The binder covers a mostly helical surface of a zinc ribbon domain-containing protein from Bacteroidota, along with the loops that connect those helices. It is a nanobody of 121 residues, numbered sequentially along the chain rather than by an antibody scheme. All structures here are computed, as is every verdict on whether binding rises, falls or holds.

Target: MEVSMEREQVDYILVYFSYLMTSDEALALRHCTSSEKLATMTEGDREKMTPIYLSKGWLTDEKDALDLLKDGIDRFYQNVAERIMAEHADKVFMNKCPKCGRLARTPKARQCGHCGNEWR

Starting binder: EVQLVESGGGLVQAGGFLRLSCELRGSLKADIITAWFRQAPGKEREFVAGMGFLKLSAEFVKGRFTISRDNAKSTVYLQMSSLKPEDTAIYFCARLVLGRSGGRLKFEEYWGRGTQVTVSS

Structure prediction before any mutation:
């Protein structure tokens, strides 16, 4: 049984290495957040804004992008991070504390936020 | 045929609790979000909370309402706590499906008939 990547690692990759997302992944993420924004509007505003969002590329009707969201956003994030590590591990700097092994908050951090160890 | 059936409304005193239910009867191909809206007399219908890819809530609820889902029953719940008289409204369940119609991407919206919530002071 393969252990899933921890949410902390997923978030780190998606914040600092999002440029490694595919076009379909980027479209899917934008579509999801845009759809949820539209859903909070009144019916009239939603009807008015949906074609505008589509014309701006904030929504998509491309099947390949939409299929990435079929199991929800948390699964989507997990899948994206796993794909990035499977295909681009050489480009991803996982800045782990040399003392405790926990992930630093940023790729450029020189202090562990968990145990306080510093490195330069 | 798709039908949304809300239940769980009623009269409650301020500070009280209610749980609203939204049951899907029938089958949807997919939905993007299941949402609760409310409408007080003389006001426009407003978003309260939703569940799709994320749990969403309006600022005015400030964590007082929690949305959840029971997939086995095809039911979404709105747990309402710390109720205030200004929460008095008809609460509507909606399911929104984004699809293509006539070559255009648009929302198909399915709405329940609403359930009355009355919060007395």
């Amino acid at each position: 049984m393969e252990v899933s990547m921890e949410r902390e690692q997923v978030d780190y990759i998606l914040v600092y290495f999002s440029y490694l997302m595919t076009s379909d992944e980027a479209l899917a993420l934008r579509h999801c957040t845009s759809s949820e924004k539209l859903a909070t509007m009144t019916e009239g505003d939603r009807e008015k804004m949906t074609p505008i969002y589509l014309s701006k590329g904030w929504l998509t009707d491309e099947k390949d992008a939409l299929d990435l969201l079929k199991d929800g956003i948390d699964r989507f994030y997990q899948n994206v991070a796993e794909r990035i590590m499977a295909e681009h591990a050489d480009k991803v700097f996982m800045n782990k504390c040399p003392k405790c092994g926990r992930l630093a908050r940023t790729p450029k951090a020189r202090q562990c936020g968990h145990c306080g160890n510093e490195w330069r | 045929e798709v039908q949304l059936v809300e239940s769980g409304g009623g009269l409650v005193q301020a500070g009280g609790f209610l749980r609203l239910s939204c049951e899907l009867r029938g089958s949807l191909k997919a939905d993007i979000i299941t949402a609760w809206f409310r409408q007080a007399p003389g006001k426009e219908r407003e978003f309260v909370a939703g569940m799709g890819f994320l749990k969403l809530s309006a600022e005015f609820v400030k964590g007082r309402f929690t949305i959840s889902r029971d997939n086995a029953k095809s039911t979404v719940y709105l747990q309402m706590s710390s109720l205030k008289p200004e929460d008095t409204a008809i609460y509507f369940c909606a399911r929104l499906v984004l699809g293509r119609s006539g070559g255009r991407l648009k929302f198909e919206e399915y709405w329940g008939r609403g359930t009355q919530v009355t919060v007395s002071s």

Each design mutates the parent, the best binder so far. The first is L56R in CDR2, where the leucine rests against target Glu36. According to the prediction, this variant binds better than the parent. Arg56 stays against Glu36, reaches target Lys37 and Thr40, and hydrogen-bonds to the backbone of Thr33. A long, positive side chain probably suits this acidic spot better than leucine. L56R is kept.

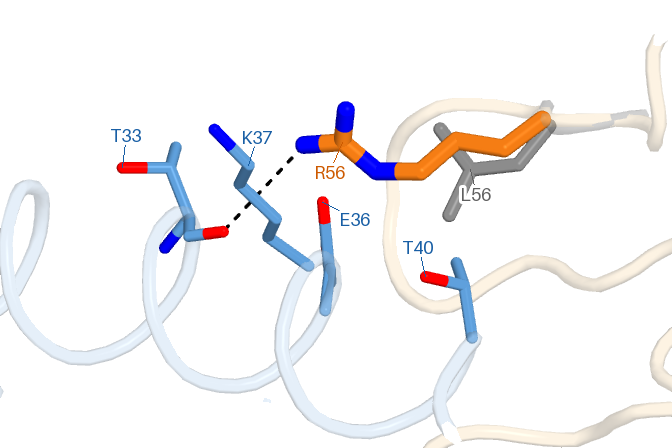
L56R, with the old side chain gray, the new one orange and target Thr33, Glu36, Lys37 and Thr40 blue. In every panel, a dashed line is a polar contact in that particular model; the text counts only contacts that most of the models share.

D31E lengthens a CDR1 aspartate that grazes target Gly72 and Ile73. Predicted affinity turns out lower. Glu31 only brushes Ile73, so its charge finds no partner, and binder Phe53 shifts away from target Arg7 and Asp11. The parent stands.

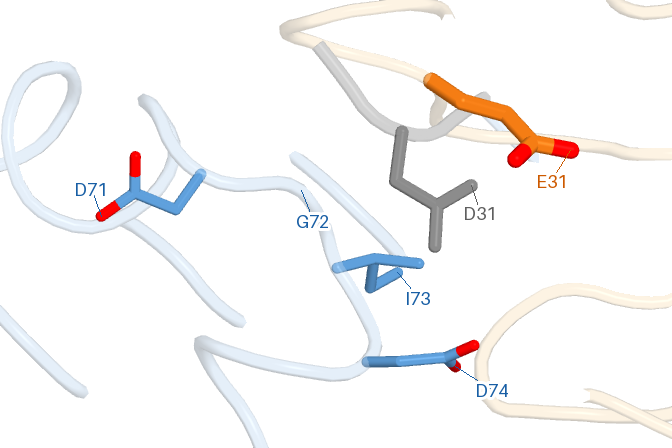
D31E beside target Asp71, Gly72, Ile73 and Asp74.

F53L and L98G come together. Phe53 in CDR2 lies against target Arg7, Val10, Asp11 and Tyr77, and Leu98 in CDR3 against target Leu59. The pair greatly weakens modelled binding and is dropped. Leu53 finds other neighbours, including target Leu14, Val15 and Thr33, while Gly98 has no lasting contact. Losing the hydrophobic cover on Leu59 is a plausible cause, though the effects cannot be separated.

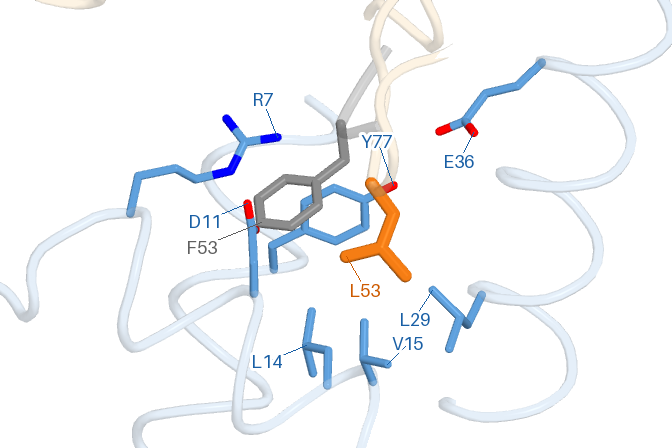
F53L among target Arg7, Asp11, Leu14, Val15, Leu29, Glu36 and Tyr77.

The next design combines D31F, at the aspartate skimming target Gly72 and Ile73, with F107W, at a CDR3 ring touching target Ser35, Leu38 and Arg46. The model points to improved binding. Phe31 settles against target Cys32, Glu36, Leu69 and Ile73, with a backbone hydrogen bond to Leu69. Trp107 keeps the old contacts, adds target Ala39 and hydrogen-bonds to Thr50, which phenylalanine's side chain cannot do. Either ring may help by burying more surface, and both are carried forward.

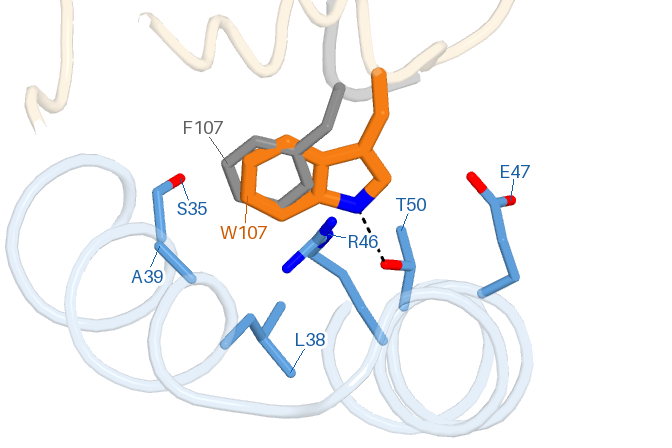
F107W with target Ser35, Leu38, Ala39, Arg46, Glu47 and Thr50.

K29P replaces a CDR1 lysine at the fringe of target Lys70 and Asp71. My read of the prediction is probably no real difference. Pro29 makes no persistent contact, and the lysine seemingly had little to lose. The parent is unchanged.

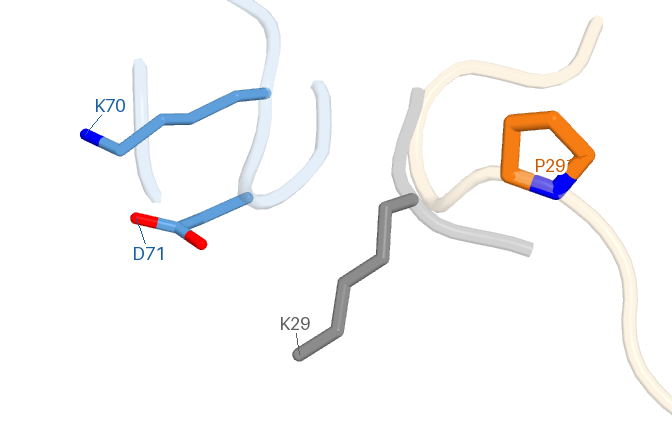
K29P near target Lys70 and Asp71.

L96V and L105S shorten two CDR3 leucines. Leu96 touches target Ala39, and Leu105 nestles among target His31, Leu54, Leu59, Thr60 and Asp61. This variant is predicted to bind far worse than the parent. Val96 still meets Ala39, but Ser105 trades its whole pocket for hydrogen bonding to Asp61, probably a poor substitute for burying nonpolar surface. Neither mutation is retained.

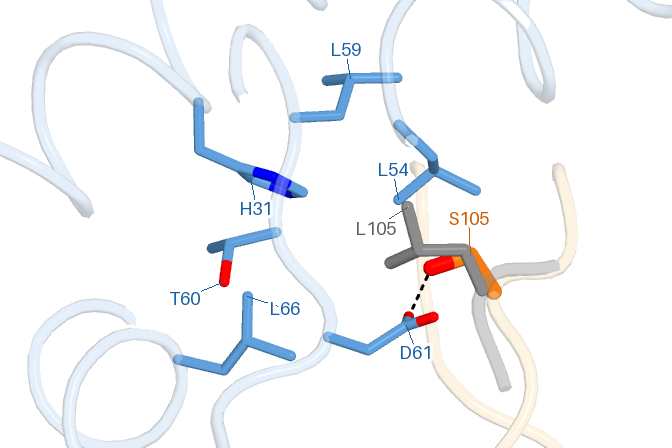
L105S with target His31, Leu54, Leu59, Thr60, Asp61 and Leu66.

K29Q changes the lysine near target Lys70 and Asp71, while R100L replaces a CDR3 arginine that hydrogen-bonds to the backbone of target Asp61 and leans on Lys63 and Leu66. Computed affinity comes out essentially unchanged. Gln29 holds no contact, and Leu100 touches the arginine's partners without the hydrogen bond, which therefore looks dispensable. The parent stays.

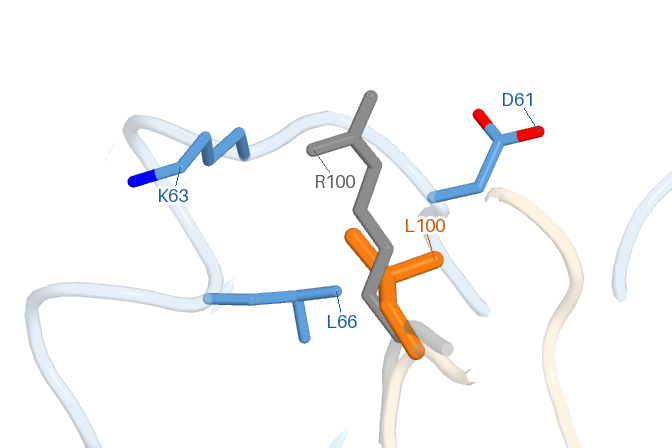
R100L against target Asp61, Lys63 and Leu66.

L105A, on its own, trims the leucine lodged among target His31, Leu54, Leu59, Thr60 and Asp61. It sharply weakens predicted binding and is discarded. Ala105 only skims target Thr50 and Leu54, and binder Leu98 loses its hold on target His31. As with serine, a small side chain seems to leave this pocket unfilled, and here no second mutation shares the blame.

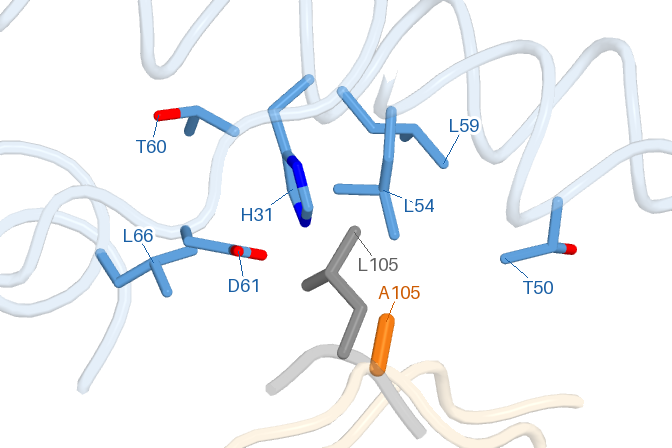
L105A with target His31, Thr50, Leu54, Leu59, Thr60, Asp61 and Leu66.

R100Y returns to the arginine beside target Asp61, Lys63 and Leu66. The model reports about the same binding. Tyr100 lies against Asp61 and Leu66, which suggests that various large side chains serve at this edge, charged or not. Arg100 remains.

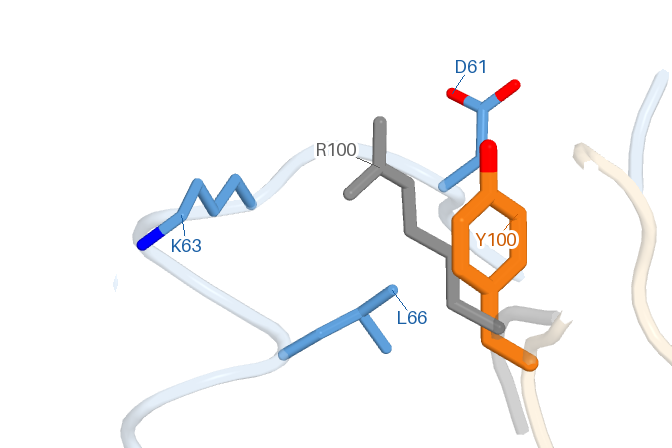
R100Y beside target Asp61, Lys63 and Leu66.

L54S is paired with E109D. Binder Leu54 in CDR2 bonds through its backbone to target Glu36. Glu109 in CDR3 forms a salt bridge with target Arg46 but sits near the like charges of Glu43 and Glu47. I read the modelled result as probably no real change. Ser54 adds a side-chain hydrogen bond to Glu36, and Asp109 keeps the bridge while clearing Glu47. These apparent gains may be offset by contacts lost elsewhere, such as binder Phe31 on Glu36. The parent holds.

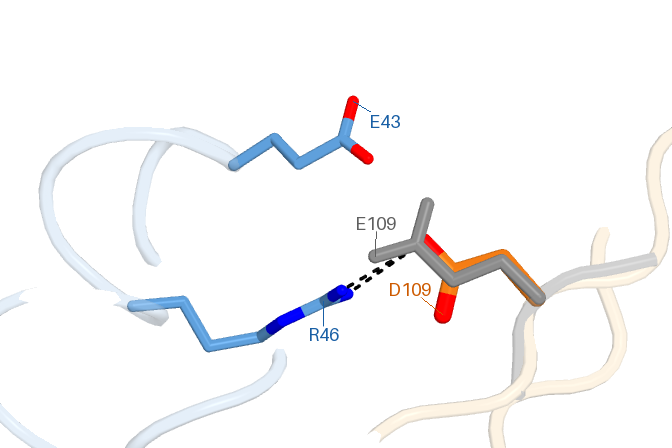
E109D with target Glu43 and Arg46.

F53L now accompanies W107P. In this parent, Phe53 touches target Ile73 and Tyr77, while Trp107 covers target Ser35, Leu38, Ala39 and Arg46 and bonds to Thr50. By the prediction, the variant binds much worse. Leu53 keeps its neighbours and adds target Leu29 and Thr33, whereas Pro107 loses all stable contact and may distort CDR3. The proline is the likelier culprit, but both are set aside.

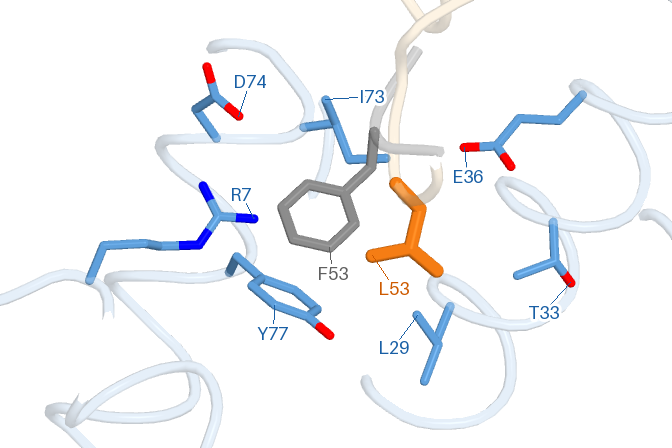
F53L among target Arg7, Leu29, Thr33, Glu36, Ile73, Asp74 and Tyr77.

A30G is tried with L54S. Both old residues bind through their backbones, Ala30 in CDR1 to target Lys70 and binder Leu54 to target Glu36. Expected affinity turns out higher. Those bonds survive, Ser54 again offers its hydroxyl to Glu36, and binder Phe53 gains target Cys32 and Glu36. Glycine may let CDR1 settle more closely, although its own contacts are unchanged and neither mutation is tested alone. Both join the parent.

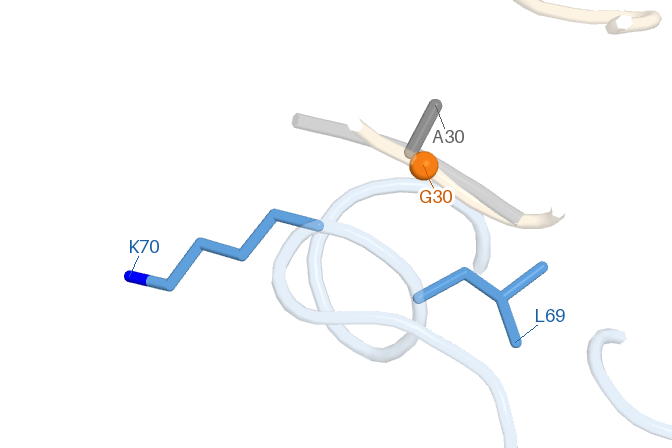
A30G beside target Leu69 and Lys70.

F31E and L98F alter the ring on target Cys32, Ser35, Glu36 and Ile73, and the leucine on target His31, Thr50 and Leu59. Together they severely weaken computed binding and are not kept. Glu31 retains only Cys32 and Ile73, and binder Gly30 loses its bond to target Lys70. Phe98 keeps the leucine's neighbours but not its backbone bond to His31. An acid on a largely nonpolar patch probably costs something, as may crowding at position 98.

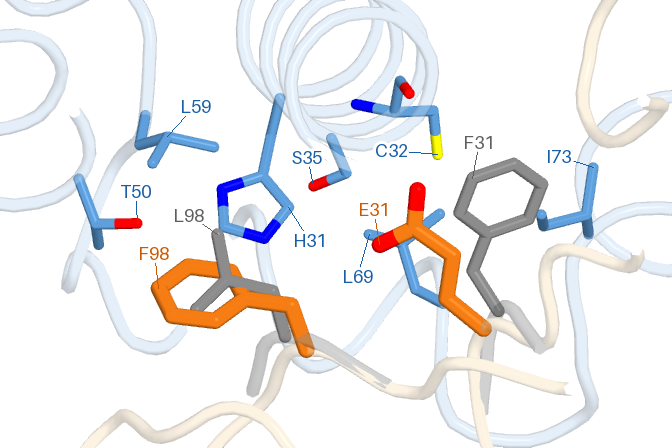
F31E and L98F with target His31, Cys32, Ser35, Thr50, Leu59, Leu69 and Ile73.

F53V is combined with E109D. Phe53 now spans target Leu29, Cys32, Thr33, Glu36 and Ile73, and Glu109 bridges to target Arg46 while close to Glu43 and Glu47. The model indicates improved binding. Val53 keeps Cys32, Thr33, Ile73 and a backbone bond to Glu36, so the ring appears unnecessary. Asp109 preserves the salt bridge and withdraws from Glu47, perhaps easing repulsion, though it brought no net gain alongside L54S. Both mutations are adopted.

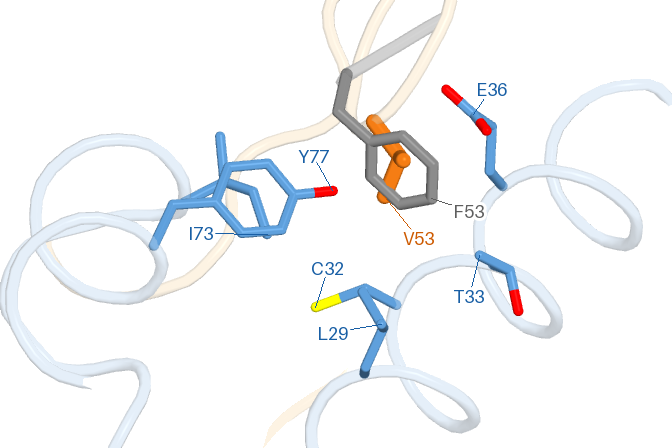
F53V with target Leu29, Cys32, Thr33, Glu36, Ile73 and Tyr77.

F31W and W107T change the phenylalanine on target Cys32, Leu69 and Ile73, and the tryptophan over target Ser35, Leu38, Ala39, Arg46 and Thr50. My reading of the prediction is probably a large loss in affinity. Trp31 keeps its contacts and adds a hydrogen bond to Ser35, but Thr107 scarcely reaches Arg46 and Thr50. As with proline, vacating the site of Trp107 is the likelier cause. The parent is retained.

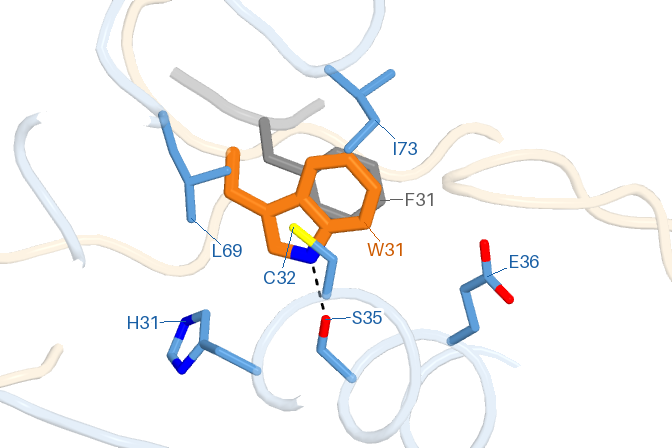
F31W with target His31, Cys32, Ser35, Glu36, Leu69 and Ile73.

The best design carries A30G, D31F, F53V, L54S, L56R, F107W and E109D. It is predicted to bind far better than the start, with a confidently modelled interface.

Final binder: EVQLVESGGGLVQAGGFLRLSCELRGSLKGFIITAWFRQAPGKEREFVAGMGVSKRSAEFVKGRFTISRDNAKSTVYLQMSSLKPEDTAIYFCARLVLGRSGGRLKWEDYWGRGTQVTVSS

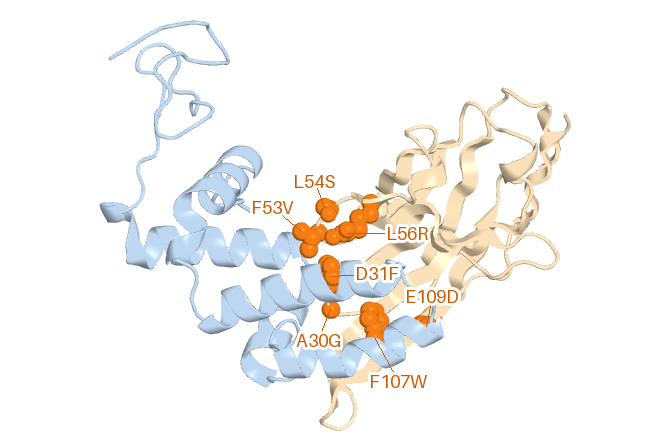
The final complex, with the target pale blue, the binder pale orange and side chains that differ from the start as orange spheres.

The predictions favor a hydrophobic core built from CDR3 and CDR1. The clearest case is binder Leu105, against target His31, Leu54 and Leu59. Evidence from paired mutations also supports Leu98 beside it, a large aromatic at 107 over target Leu38 and Ala39, and phenylalanine at 31 on target Cys32, Leu69 and Ile73.

Around that core, they favor polar partners for the target's charges: binder Arg56 and Ser54 at Glu36, and Asp109 at Arg46. A compact valine serves at binder position 53, glycine fits at 30, and positions 29 and 100 tolerate the substitutions tried. The changes to avoid are small side chains at 98, 105 or 107 and glutamate at 31.